Lysine and glutamate side chains sit beside aromatic rings and glycine-containing loops at this site, so a binder has to cover nonpolar surface without stranding polar groups away from water. The target is a four helix bundle protein from Bacteria candidate phyla, and the binder is a nanobody. All structures and binding outcomes here are computational predictions, with no measurement behind them.

Target sequence: MATVRQFEDLLAWKKSRELVSKVYKAFSGCKDYGFRDQIQRASVSIMSNIAEGFESGTRQEFLNYLYIAKGSAGEVRAQLYAAFDIGYLNIETFKYLNGLATECSRLVASFIKSLKTSELSGLQHKKEKSKKELEREELDQHIKRILEDSKKQPPQTS

Starting nanobody: QVQLQESGGGLEQAGDSLRLSCAASGLTFSNYAMGWFRQAPGKEREFVAYIILNLDLTYYTNSVKGRFTISRDNAKNTVYLQMNSLKPEDTAVYYCARQTRLRDSSDVESYAYWGQGTQVTVSS

In silico complex, binder last:
Amino acid sequence: MATVRQFEDLLAWKKSRELVSKVYKAFSGCKDYGFRDQIQRASVSIMSNIAEGFESGTRQEFLNYLYIAKGSAGEVRAQLYAAFDIGYLNIETFKYLNGLATECSRLVASFIKSLKTSELSGLQHKKEKSKKELEREELDQHIKRILEDSKKQPPQTS
Amino acid sequence: QVQLQESGGGLEQAGDSLRLSCAASGLTFSNYAMGWFRQAPGKEREFVAYIILNLDLTYYTNSVKGRFTISRDNAKNTVYLQMNSLKPEDTAVYYCARQTRLRDSSDVESYAYWGQGTQVTVSS
């Protein structure tokens, strides 16, 4: 139920696995090999960093890997816009992949939030935080409160 | 040269099933769609279904959702439209089309290659 025993059980990892599969398939016919290699590697980086973080042994190391995974999800999203604009993707494939990458980012961010506010069962032993880590967490909580006080997320339309 | 040939049209009764085929030659492998469109007498050509060739993403107009299925044979460059639970409103000339503009795959204007059409008639 609330116990996570392996990284395969993480929703963020499952979604990243799905994203990787679809990115590779969508770009299998792309002849811009440099672009293709870049977006495919960025997508794999999401699932790899989630798994490495889970296996790392401390909560703080896990958080560090999750931030890298979140950054890689952002990289995939940016590259999907580029691919659409330069004509490598139709609108349907762009929307589909962008939706998957956005969901990856959301799930990673949600998991980061959970690790900061509670400990998950089944994680390896973690440890003590430095003063700088504690100061960063305080800053993150301040930012989170500011965002919650602004109260709403705009609908996703320009 | 891209060539599209539809087959499988005919006269059916309401509730029956029919499968249309679209053989395509000269296809370029890509993220483009293959689509089925239809045109009833006195109406404009309307979107029925499309499939994106790399990911096999499929989309349907609301009036056929759950009744029609678009699919393709990976080896043959052939696209199918399985039409179940046919209704008199499905009566139309059905066109297979190949998308050439990576925009809205339900938009007739994104398709430049069209078959000759095959008549489907559904009587009550």

Numbering runs sequentially along each chain and follows no antibody scheme. Every swap is in the nanobody, and each candidate is compared with the parent sequence, the best design up to that point. At the start, binder N31 in CDR1 hydrogen-bonds to the backbone of target A26 and Y88. CDR2 lies against target K22, K25, N90, E92 and Y96, while CDR3 meets the target's G87–N90 loop and E92.

I52→E, in CDR2, gives a predicted gain. The isoleucine rests against target N90 and E92, whereas the glutamate only grazes target T93. Binder Q99 and the backbone of binder R103 gain hydrogen bonds to target N90, although binder Y50 loses its bond to target E92. The benefit may come from clearing a nonpolar group away from N90 so that polar partners can reach it. E52 joins the parent sequence.

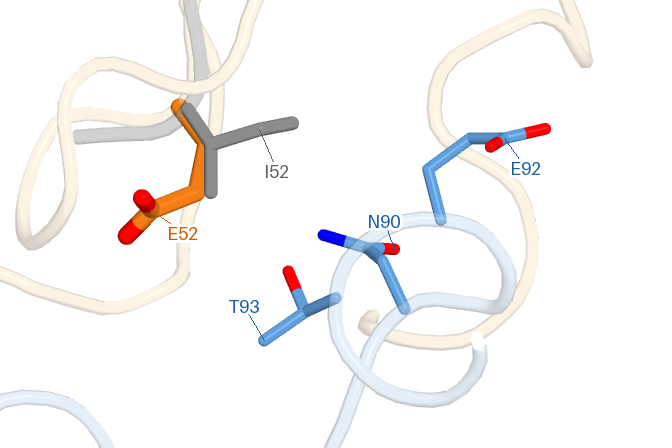
I52→E near target N90, E92 and T93, with the old side chain in gray, the new one in orange and target residues in blue. The close-ups each come from a single predicted structure, whose polar contacts are dashed; the description keeps to bonds found in a majority of the models.

F29→W, in CDR1, is predicted to weaken binding. The phenylalanine has no consistent contact, and the larger indole reaches target G29. The nanobody shifts, however, and binder N31 and N54 lose their hydrogen bonds to the backbone of target A26 and K25. In this pose, the new contacts apparently do not repay those losses, so F29 stays.

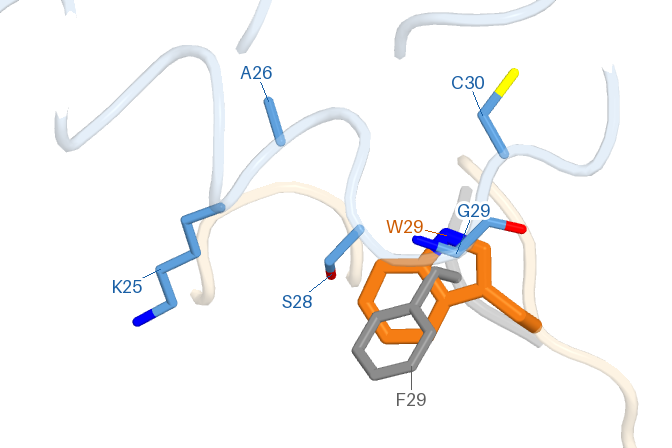
F29→W with target K25, A26 and S28–C30, the old binder superimposed on the new pose.

With S105→Y, in CDR3, predicted affinity decreases sharply. The serine hydrogen-bonds to target N90, and the tyrosine variant cannot be placed reliably on the target. A phenol ring is probably too bulky for a spot served by a small hydroxyl. The parent sequence keeps S105.

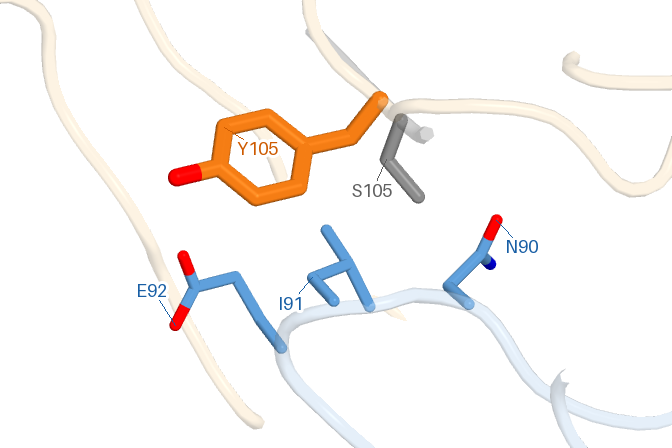
S105→Y, overlaid on the earlier design's pose beside target N90, I91 and E92.

N31→D and D104→T together bring a large predicted loss. In the parent sequence, binder N31 bonds to the backbone of target A26 and Y88, and the backbones of both swapped residues bond to target N90. The candidate has no dependable binding mode. Aspartate lacks the amide NH₂ that can donate to backbone carbonyls, a plausible cost, but the CDR3 threonine could also be responsible. Neither is kept.

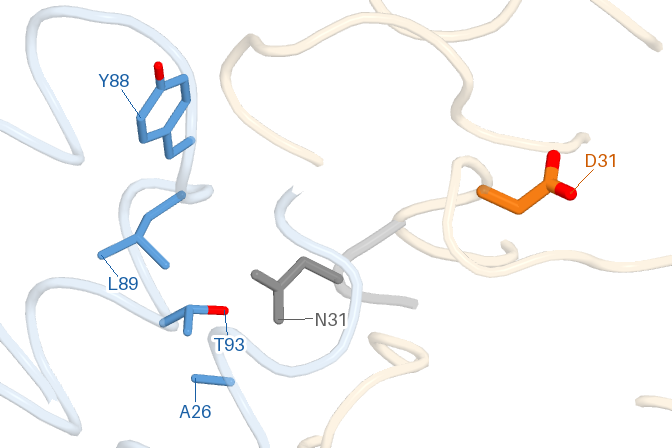
N31→D on the earlier design's pose, with target A26, Y88, L89 and T93.

The CDR3 pair R101→K and L102→I is predicted to be deleterious. Neither arginine nor lysine at 101 makes a lasting contact. The leucine touches target Y88, while the isoleucine meets target F84 and G87 in a shifted pose. Binder N31 and N54 again lose their bonds to the target backbone, which may explain the decline, though the two swaps cannot be separated. Both are dropped.

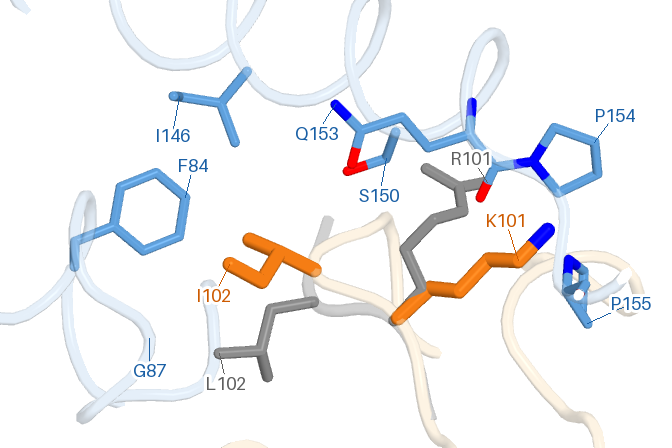
L102→I and R101→K, with the old binder aligned to the new pose and target residues including F84 and G87 drawn.

S105→D is predicted to weaken binding greatly. The serine's bond to target N90 gives way to a complex with no well-defined arrangement. Aspartate is larger than serine and would bring negative charge near target E92, so both crowding and repulsion are possible causes. Serine remains.

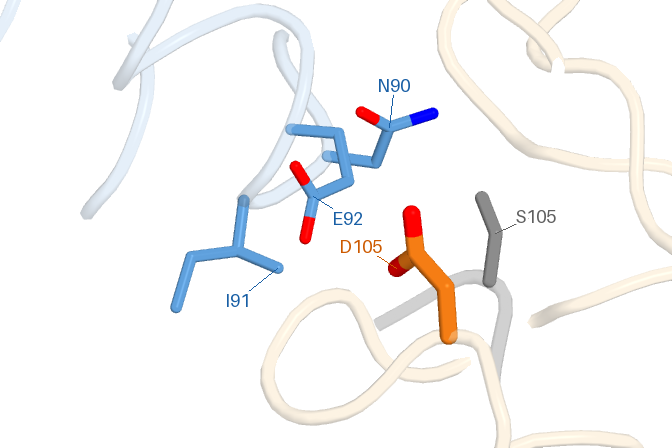
S105→D beside target N90, I91 and E92.

For R103→Q, in CDR3, the result is a large predicted loss. The arginine lies against target F84 and hydrogen-bonds to the backbone of target F84 and D85, while its own backbone bonds to target N90 and I91. With glutamine, the prediction settles on no convincing pose. The shorter, neutral side chain probably cannot replace the guanidinium's reach to those carbonyls. R103 is retained.

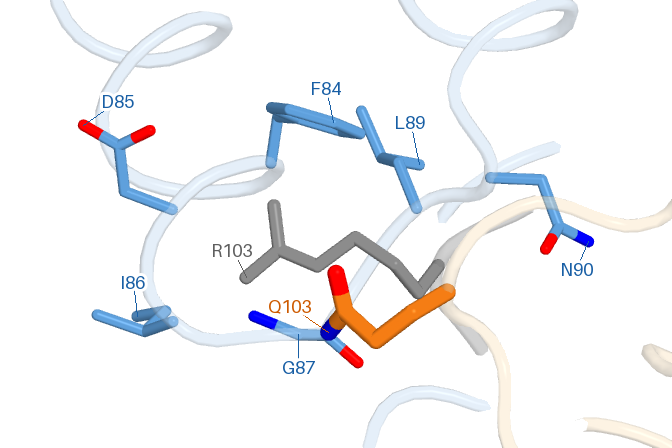
R103→Q placed on the earlier design's pose, near target F84–G87, L89 and N90.

L102→Q is predicted to strengthen binding. Where leucine only touches target Y88, glutamine lies along target F84 and hydrogen-bonds to the backbone of target F84 and L89. An amide can satisfy exposed backbone groups as neither leucine nor isoleucine can, which likely helps. The pose shifts, costing binder N31 and N54 some hydrogen bonds, but binder Y32 now bonds to the backbone of target G87 and binder E52 to target T93. Q102 is carried forward.

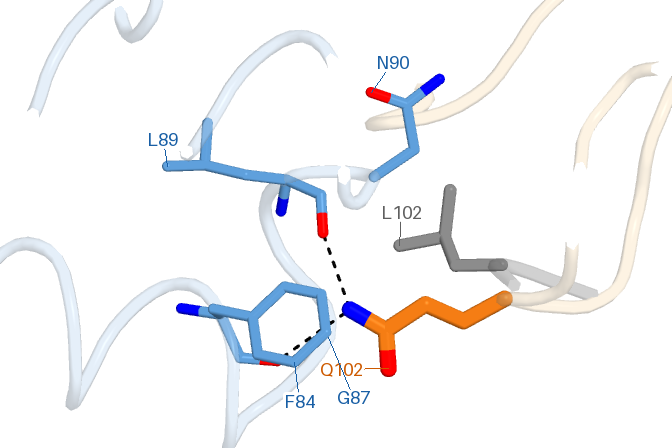
L102→Q with target F84, G87, L89 and N90, the old binder superimposed on the new pose.

When N54→K and Y59→G are combined in CDR2, predicted affinity increases. The asparagine bonds to the backbone of target A26 and touches target A26 and T93. The lysine runs along target A26 and L89 and bonds to the backbone of target Y88, a good use of a hydrocarbon stem with a polar tip. Glycine gives up the tyrosine's contact with target E92, and binder F29 picks up target F27. The gain belongs to the pair, and both enter the parent sequence.

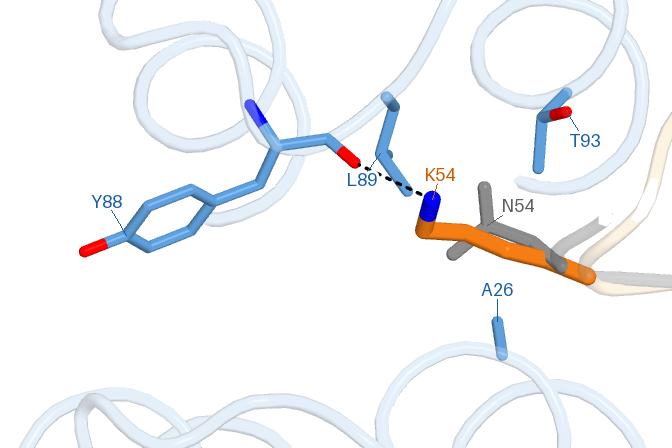
N54→K among target A26, Y88, L89 and T93.

F29→V produces a predicted loss. By now the phenylalanine nestles against target F27, G29, C30 and Y88. Valine holds none of these contacts, presumably because it is too short, and binder E52 also loses packing against target T93. The swap is discarded.

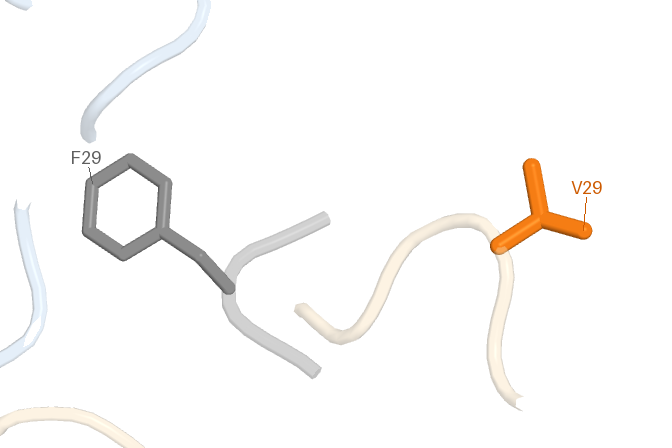
F29→V with the old binder laid over the new pose and no target residue near enough to draw.

F29→W, made on the current parent sequence, is predicted to be beneficial. Tryptophan preserves the phenylalanine's contacts with target F27, G29, C30 and Y88 and adds a hydrogen bond to the backbone of target A26, presumably through its ring NH. The same swap was unfavorable earlier, when position 29 was not seated on the target. The intervening changes appear to have positioned it so that an indole fits without moving the nanobody. W29 is adopted.

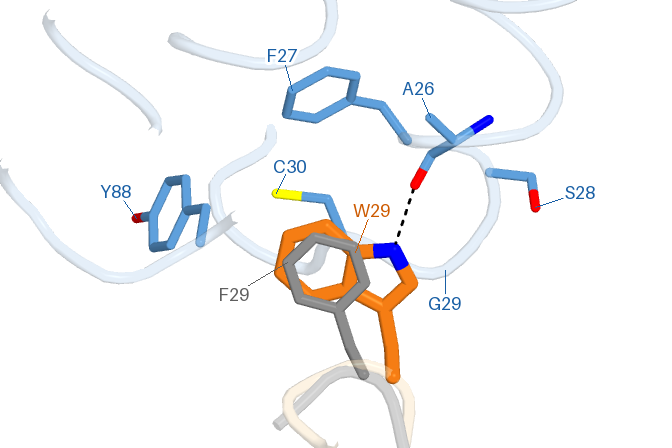
F29→W beside target A26–C30 and Y88.

S105→N lowers predicted affinity steeply. The serine now hydrogen-bonds to target N90 and E92, and asparagine maintains those bonds while adding packing against E92. Elsewhere, binder W29, Y32 and K54 lose contact with target F27, G87 and L89, respectively. These modest changes do not fully explain so large a drop, but with the tyrosine and aspartate results they suggest little tolerance for anything bigger than serine. S105 stays.

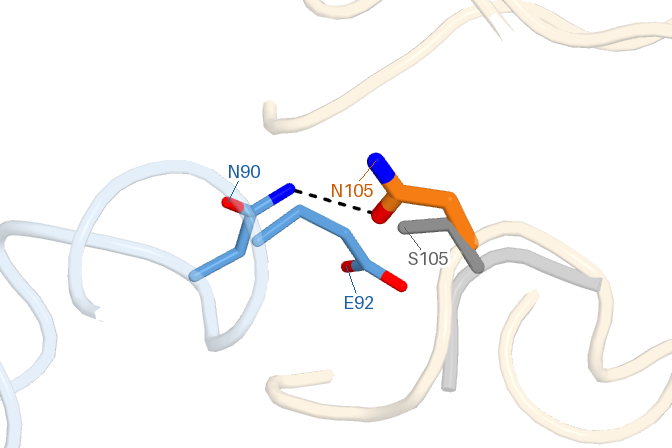
S105→N next to target N90 and E92.

D56→N, in CDR2, is predicted to be neutral. The aspartate forms a salt bridge with target K25, which the asparagine merely brushes. The ion pair seems to add little, perhaps because water competes well for both charges. The parent sequence is unchanged.

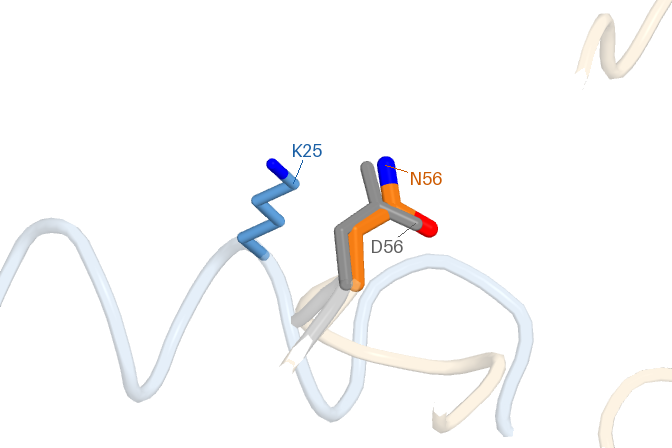
D56→N alongside target K25.

W29→I is predicted to be strongly deleterious. The tryptophan covers target F27, G29, C30 and Y88 and bonds to the backbone of target A26, whereas the isoleucine candidate yields no trustworthy complex. As with valine, a short branched side chain probably cannot span the surface that a ring covers. W29 is kept.

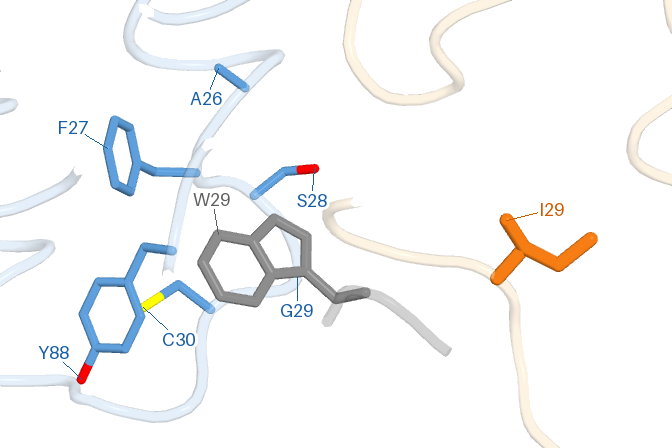
W29→I, overlaid on the earlier design's pose with target A26–C30 and Y88.

Y32→E in CDR1 and Y50→E in CDR2 jointly cause a large predicted loss. Binder Y32 lies over target G87, L89 and N90 and bonds to the G87 backbone, while binder Y50 rests against target E92. With both glutamates, the nanobody's placement becomes uncertain. Removing the rings and adding negative charge near target E92 could each contribute, so neither swap can be singled out. Both tyrosines remain.

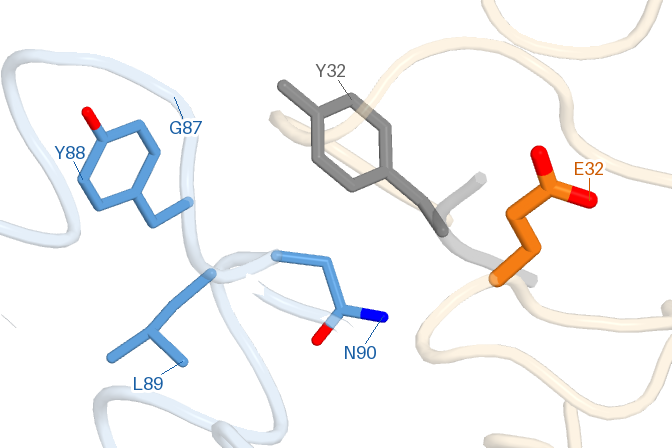
Y32→E near target G87, Y88, L89 and N90.

The best design overall carries F29→W, I52→E, N54→K, Y59→G and L102→Q. Its interface is modelled with confidence, and it is predicted to bind far better than the starting nanobody.

Final nanobody: QVQLQESGGGLEQAGDSLRLSCAASGLTWSNYAMGWFRQAPGKEREFVAYIELKLDLTGYTNSVKGRFTISRDNAKNTVYLQMNSLKPEDTAVYYCARQTRQRDSSDVESYAYWGQGTQVTVSS

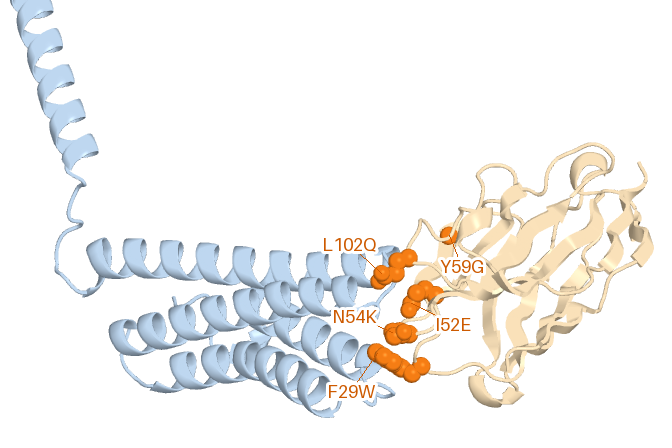
The whole final complex, with the target in pale blue, the binder in pale orange and side chains that differ from the start as orange spheres.

The predictions favor a binder that pairs aromatic packing with hydrogen bonds to the target's exposed backbone. Once seated against target F27–C30 and Y88, binder position 29 does best with tryptophan. The target's F84–N90 stretch suits glutamine at binder 102, with Y32 and K54 also bonding to its backbone in the final model. Target N90 and E92 favor a small serine at binder 105, supported by binder Q99 at N90, and glutamate is preferred to isoleucine at binder 52, beside target T93. Binder L55 and L57 supply nonpolar contact around target Y96, though neither is varied here. Arginine at binder 103 is worth keeping, given the earlier predicted loss with glutamine, even though it is not among the final contacts.

The predictions argue against larger side chains at binder 105, branched aliphatic residues at 29, and replacing both Y32 and Y50 with glutamate. The salt bridge to target K25 appears optional. A swap that is unfavorable in one pose can merit another try after the pose changes.